# Reshaping a nanobody against a DUF2237 domain-containing protein

The nanobody covers a helix near the C-terminus of its target, a DUF2237 domain-containing protein, along with neighbouring loops. This surface mixes hydrophobic side chains with glutamates and glutamines.

Target sequence: MPTTEPQKAPSRNVLGQPLATCGREPTNPTTGFYRDGCCNTGPQDLGLHTICCIVDEPFLAASKALGNDLSTPRPEFGFEGLKPGDRWCVCAARWLQVQQAGAACPVVLEATHEETLQIVPFEILIQYAVIPDQLH

Starting nanobody: EVQLLESGGGEVQPGGSLRLSCAASGFTFSSSVMSWYRQAPGKQREWVSVILPSGYPYYAESVKGRFTISRDNAKNTLYLQMSSLRAEDTAVYYCAKFPSPSDPSSNNYWGQGTLVTVKP

Predicted structure:
């Protein structure tokens, strides 16, 4: 856990609940603006990387076509590129852009930071919600 | 036209229960995302609960464990079962229909509300 500064009290998700971790699987890329696996945000996060998405091929392709290439590796930044099924904290405005183009990916509401609501209305976001895994 | 009519509000003691109903017409209820909001005096309207067409519910933290949202698609009716009521639950409760994914409108359709008062 890369904590060089004290983290604040737990952030809230779009349901008003404590913010959950976006990606827990060892094979999932380390995500989050702070690279701590959570879609946390702060004053420095101008892009609002707050939506926990389960990316898929349509989203990745549309995102690339719209100028937000998340699939091509960027070794100079330590970024291996996303694959279908990866969980990633996506910039809220970029997720909305892809949604308007008809290719939004599913979102994990429990892991999506409440600041998302500044950009994406809850009424839109809820329609892409995955149902929580009840068998863990 | 979309019409939403709430009922079931009233006065109740702390710890009491109420069941709100919302009669819906003018749209395909069974395929719609439906929600409850509330507005206390002097506060902004706040989200309480939502239920998907599948019947899957989500709750705001402040009501989770105390409120249950449900729907009866045969009767075009949305419900909110409220239990363990507290003074801070006093508000006008609104039924809302979310826009469909195929409708780019971001505006909800709202009912006129039903008042719930939890006596101190």
């Amino acid at each position: 856990m890369p904590t060089t500064e004290p983290q604040k009290a737990p952030s809230r998700n779009v349901l008003g609940q404590p913010l959950a971790t976006c990606g827990r699987e060892p094979t999932n890329p380390t995500t989050g603006f702070y690279r701590d696996g959570c879609c946390n945000t702060g004053p420095q996060d101008l892009g609002l990387h707050t939506i926990c998405c389960i990316v898929d091929e349509p989203f990745l392709a549309a995102s690339k076509a719209l100028g937000n290439d998340l699939s091509t590796p960027r070794p100079e930044f330590g970024f291996e590129g996303l694959k279908p099924g990866d969980r990633w904290c996506v910039c809220a405005a970029r997720w909305l852009q892809v949604q308007q183009a008809g290719a939004a990916c599913p979102v994990v509401l429990e892991a999506t930071h409440e600041e998302t609501l500044q950009i994406v209305p809850f009424e839109i976001l809820i329609q892409y919600a995955v149902i929580p895994d009840q068998l863990h | 036209e979309v019409q939403l009519l709430e009922s079931g509000g009233g006065e109740v003691q702390p710890g009491g229960s109420l069941r709100l109903s919302c009669a819906a017409s003018g749209f395909t209820f069974s395929s719609s995302v439906m929600s409850w909001y509330r507005q206390a005096p002097g506060k902004q309207r706040e989200w309480v609960s939502v239920i998907l067409p599948s019947g899957y519910p989500y709750y705001a933290e402040s009501v989770k464990g105390r409120f249950t949202i449900s729907r009866d698609n045969a009767k075009n009716t949305l419900y909110l079962q409220m239990s363990s009521l507290r003074a801070e639950d006093t508000a006008v409760y609104y039924c809302a229909k979310f826009p469909s994914p195929s409708d780019p409108s971001s505006n909800n359709y709202w009912g006129q509300g039903t008042l719930v008062t939890v006596k101190p």

The structures and the effects of all swaps are inferred from computational predictions, not measured. Numbering runs sequentially along each chain, not by an antibody scheme. Each variant is made from, and compared with, the best design so far, called the parent. Residues belong to the nanobody unless marked as the target's.

## V33I/F98R/N108K

Q: V33 in CDR1 grazes target I126. In CDR3, F98 rests against target F122, E123 and I126, and N108 hydrogen-bonds to target E123. What does V33I/F98R/N108K do?

A: It is predicted to destabilize the complex greatly, and no reliable pose emerges. Positive charges might seem suited to a glutamate, but they probably cannot make up for lost aromatic packing on the helix.

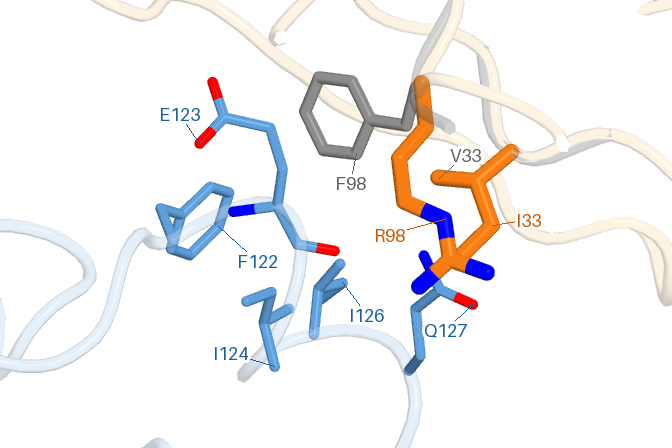
F98R and V33I are overlaid on the parent's pose, with old side chains gray, new ones orange and target residues, including F122, E123 and I126, blue. Only one of the repeated predictions is pictured each time, with dashes for its possible hydrogen bonds; only those that persist from model to model count as bonds in the text.

## Y59N/F98H/N108T

Q: Y59N/F98H/N108T changes the same two helix contacts, plus Y59 in CDR2, which brushes target L15 and Q17. How does it compare with the parent?

A: The variant is predicted to bind worse, with its placement uncertain. Histidine keeps a ring at 98 but is more polar, which may suit target I126 poorly.

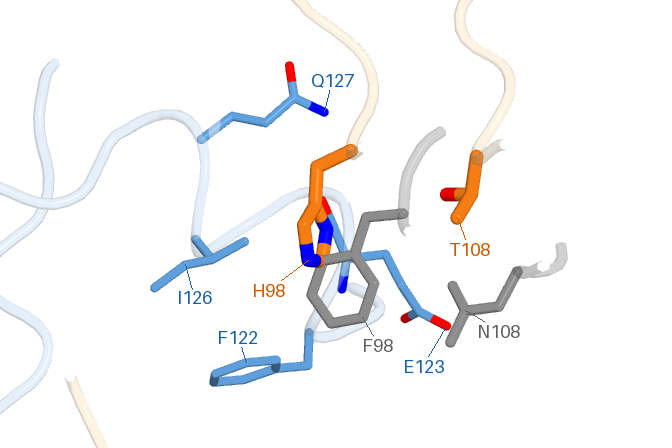
F98H and N108T appear beside target F122, E123, I126 and Q127.

## Y58S/S100N

Q: Y58 in CDR2 lies against target L15, L109, I126 and A129 and hydrogen-bonds to the backbone of target V130. S100 in CDR3 skims target Q127. What follows from Y58S/S100N?

A: Affinity is expected to fall sharply. The new contacts are unresolved, but serine is probably too short to bridge the target's helix and loops as tyrosine does.

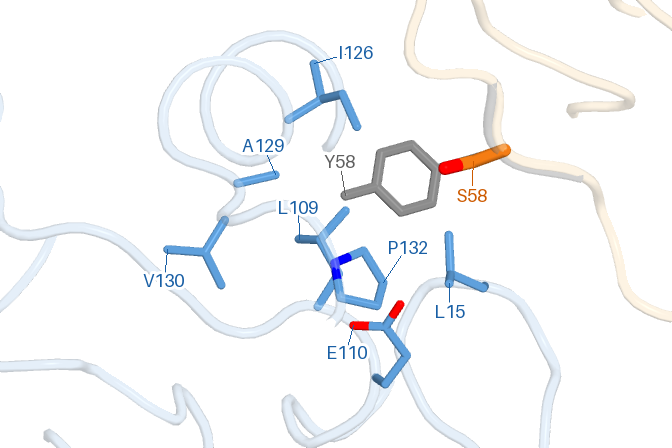
Y58S is overlaid on the parent's pose among target L15, L109, I126 and V130.

## L52R/Y58Q

Q: L52 in CDR2 leans on target I126, as does Y58. How does L52R/Y58Q fare, with two long polar side chains?

A: It is predicted to bind far worse and finds no dependable pose. Both swaps probably remove hydrophobic cover from target I126.

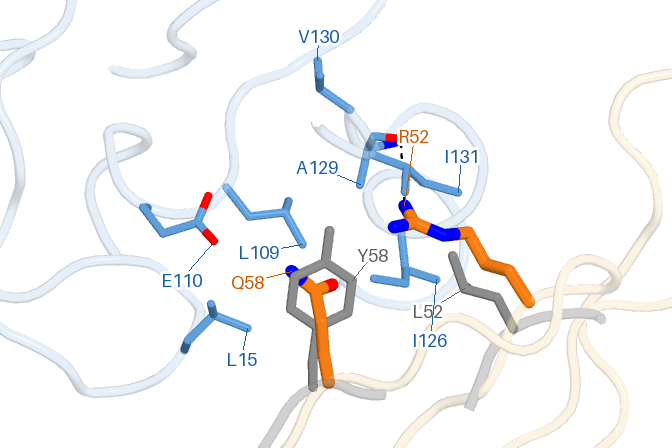
Y58Q and L52R are shown with target L15, L109, I126 and I131.

## P99Q/N108R

Q: In CDR3, the backbone of P99 hydrogen-bonds to target Q127, while N108 engages target E123. What is the effect of P99Q/N108R?

A: The pair is expected to reduce affinity, and the geometry is unclear. Losing proline may loosen the loop, or arginine may fit poorly where asparagine sat.

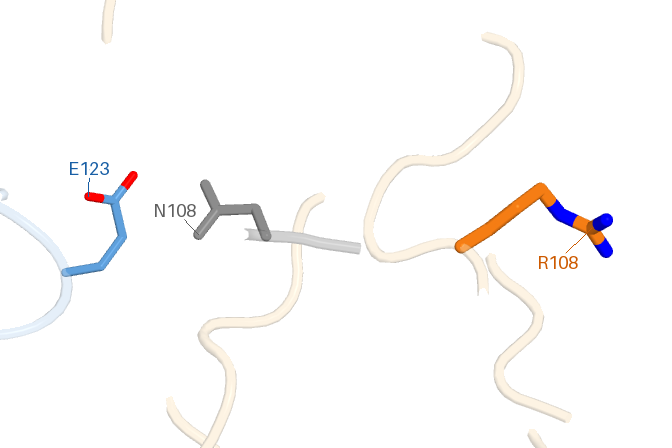
N108R is overlaid on the parent's pose beside target E123.

## V50I/Y58V

Q: V50 in CDR2 touches target F122 and I126, and Y58 spans the target's helix and loops. What happens with the hydrophobic swaps V50I/Y58V?

A: Strong destabilization of the complex is predicted, with no trustworthy pose. Valine lacks tyrosine's reach and hydroxyl, a plausible cause, although crowding by I50 could contribute.

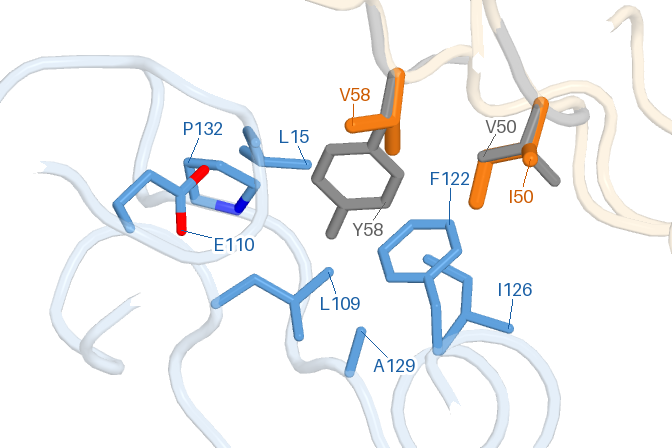
Y58V and V50I are overlaid on the parent's pose near target L15, L109, F122 and I126.

## Y56L/Y59F/S100Y

Q: Y56 in CDR2 sits against target I131 and P132, whereas Y59 only brushes target L15 and Q17, and S100 target Q127. What does Y56L/Y59F/S100Y bring?

A: Much worse binding is predicted, and no contacts can be assigned. Leucine may cover the target loop less well than a flat ring, or Y100 may be too bulky.

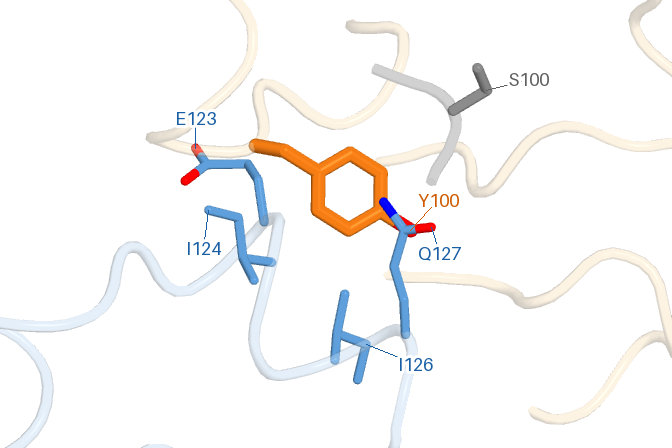
S100Y is overlaid on the parent's pose near target E123, I124, I126 and Q127.

## Y56M/Y58L/N108H

Q: Y56M/Y58L/N108H replaces both tyrosines along target residues A129 to P132, and the asparagine at target E123. How does the complex respond?

A: These swaps are predicted to destabilize it severely, leaving the pose in doubt. Hydrophobicity alone seems a poor substitute for the tyrosines, though H108 may share the blame.

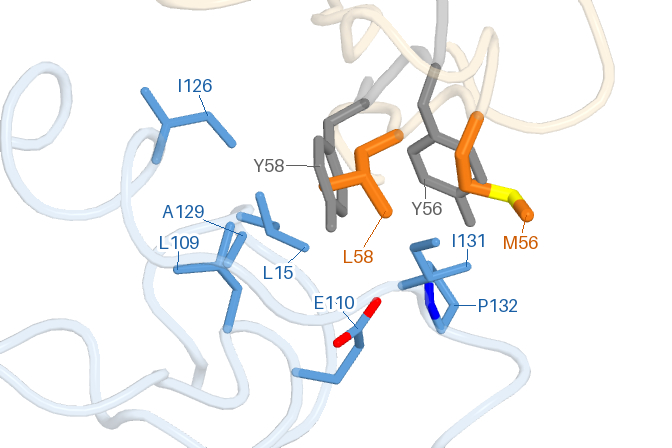
Y58L and Y56M appear with target L15, L109, I131 and P132.

## S32Y/S54N/P101R

Q: S32 in CDR1 and S54 in CDR2 make no lasting target contact, and P101 in CDR3 rests on target Q127. What comes of S32Y/S54N/P101R?

A: It is expected to enhance affinity and replaces the starting design as the parent. R101 hydrogen-bonds to the backbone of target Q127 and lies along target Q127 and Y128. N54 just reaches target I131, Y32 has no steady partner, and V33 settles against target I126. Arginine's reach to the helix end may explain the gain, but no swap is isolated.

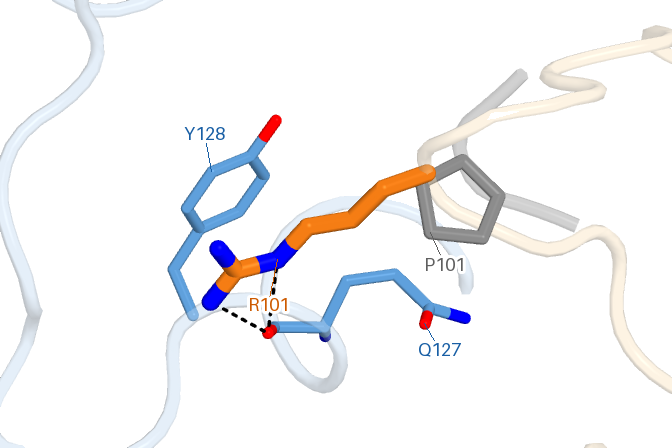
P101R is shown beside target Q127 and Y128.

## L52Y/P99N

Q: L52 contacts target I126, and the P99 backbone bonds to target Q127. How does L52Y/P99N compare with the new parent?

A: It is predicted to bind far worse, without a credible pose. Either the larger ring or a less constrained CDR3 could be responsible, and this variant alone cannot separate them.

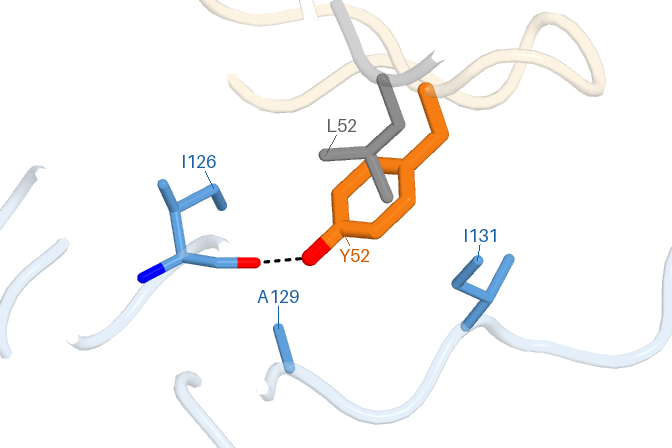
L52Y appears with target I126, A129 and I131.

## V33K/L52D

Q: V33 and L52 both lie against target I126 in the parent. What does V33K/L52D do there?

A: It is expected to reduce affinity greatly. The arrangement is unresolved, but burying charges against an isoleucine would probably cost them their hydration for little return.

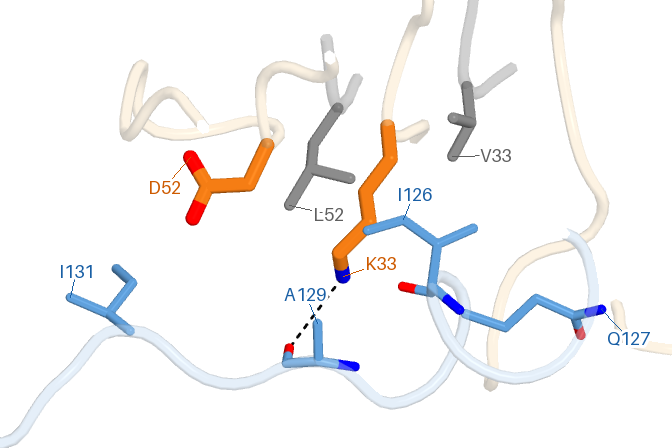
V33K and L52D are shown with target I126, Q127, A129 and I131.

## L52Y/P104Q

Q: L52 touches target I126, while P104 in CDR3 has no steady target contact. What results from L52Y/P104Q?

A: The pair is predicted to stabilize the complex greatly, and this variant becomes the parent. Y52 hydrogen-bonds to the backbone of target I126 and covers target A129 and I131. N54 gains a hydrogen bond to the backbone of target P132, and Y58 now touches and hydrogen-bonds to target E110. Meanwhile V33 and V50 lose their packing on the helix.

Tyrosine probably helps by combining a broad ring with a hydroxyl that reaches the target backbone, although Q104, still without steady contact, could act indirectly. The result also points to P99N as the likely liability in L52Y/P99N.

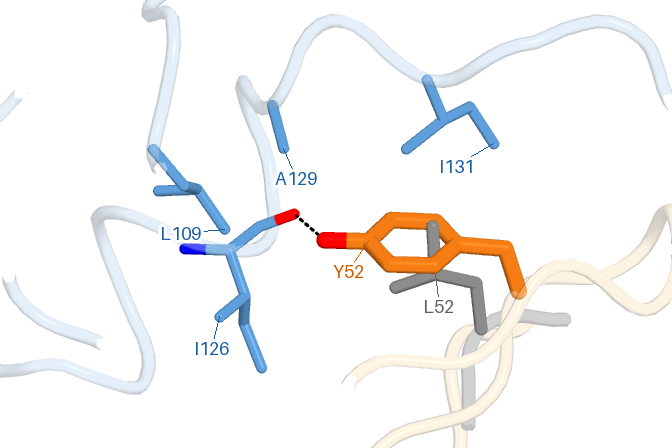
L52Y is shown among target L109, I126, A129 and I131.

## Y56H/P99G/R101S

Q: In this parent, Y56 covers target I131 and P132, the P99 backbone bonds to target Q127, and R101 leans on target Y128. How does Y56H/P99G/R101S fare?

A: A steep loss of affinity is expected, and the placement is unreliable. Smaller side chains at 56 and 101 probably give up packing, while glycine may leave CDR3 too flexible.

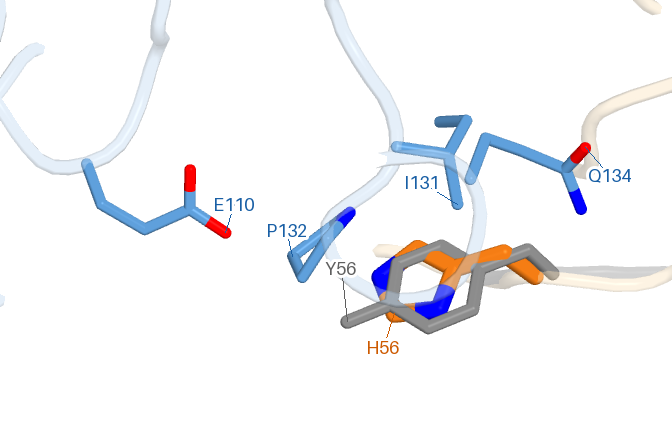
Y56H appears beside target E110, I131, P132 and Q134.

## Y52L/Y56R/R101P

Q: Y52 bonds to the backbone of target I126 and shares target I131 with Y56, while R101 meets target Y128. What does Y52L/Y56R/R101P, which restores two starting residues, do?

A: The variant is predicted to bind much worse, so the parent stays. No clear pose emerges, but leucine cannot make tyrosine's side-chain hydrogen bond, and removing both rings probably uncovers target I131.

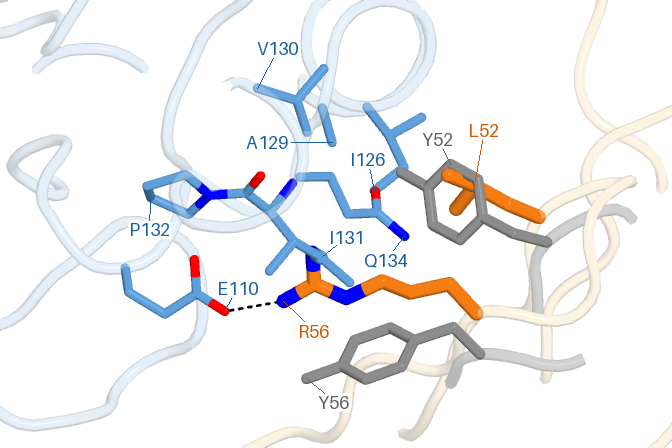
Y52L and Y56R are shown with target I126, A129, I131 and P132.

## Y58S/F98H/N108H

Q: Y58 now contacts target L15, L109, E110 and I131, with hydrogen bonds to target E110 and the V130 backbone. F98 rests on target E123 and I126, and N108 only grazes target E123. What is the effect of Y58S/F98H/N108H?

A: It is predicted to destabilize the complex markedly and is not kept. Its contacts are uncertain, but every variant lacking Y58 suffers a large predicted loss, making that swap the leading suspect.

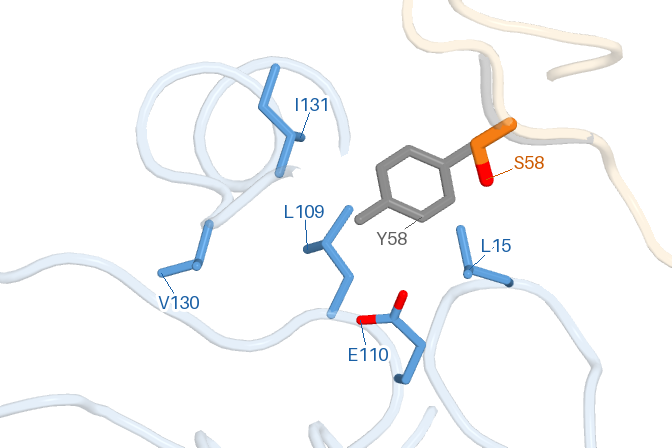
Y58S is overlaid on the parent's pose among target L15, L109, E110, V130 and I131.

## S32Y/L52Y/S54N/P101R/P104Q

The best design carries these five swaps. It is predicted to bind far better than the start, with moderate confidence in the modelled interface.

Final nanobody: EVQLLESGGGEVQPGGSLRLSCAASGFTFSSYVMSWYRQAPGKQREWVSVIYPNGYPYYAESVKGRFTISRDNAKNTLYLQMSSLRAEDTAVYYCAKFPSRSDQSSNNYWGQGTLVTVKP

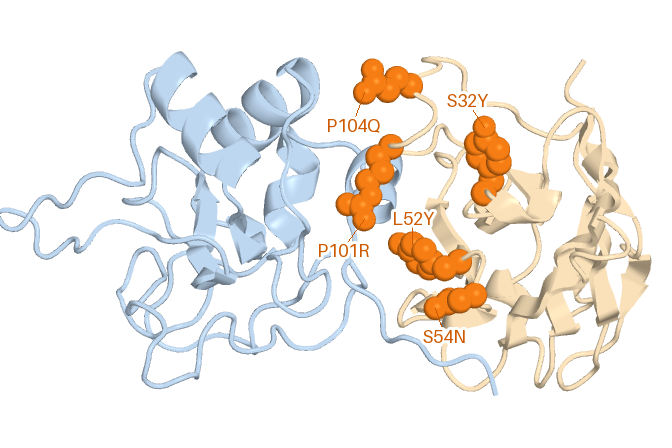
The whole final complex shows the target in pale blue and the nanobody in pale orange, with side chains changed from the start as orange spheres.

The predictions favor tyrosines at 52, 56 and 58 in CDR2. Their rings gather around target I131, while Y52, Y58 and the neighbouring N54 hydrogen-bond to the target backbone. Along the helix, they favor a hydrophobic ring at 98, proline at 99 and, more tentatively, a long arginine at 101. In the framework, W47 covers target L15 and F122, and E61 pairs its backbone with that of target L15, though neither position is varied.

Because the swaps come in groups, the cautions are inferences. The predictions argue against replacing Y56 or Y58, even with aliphatic residues, against removing P99, and against placing charges around target I126 or adding basic residues merely because target E123 is nearby. They favor aromatic packing supported by hydrogen bonds to the target's exposed backbone.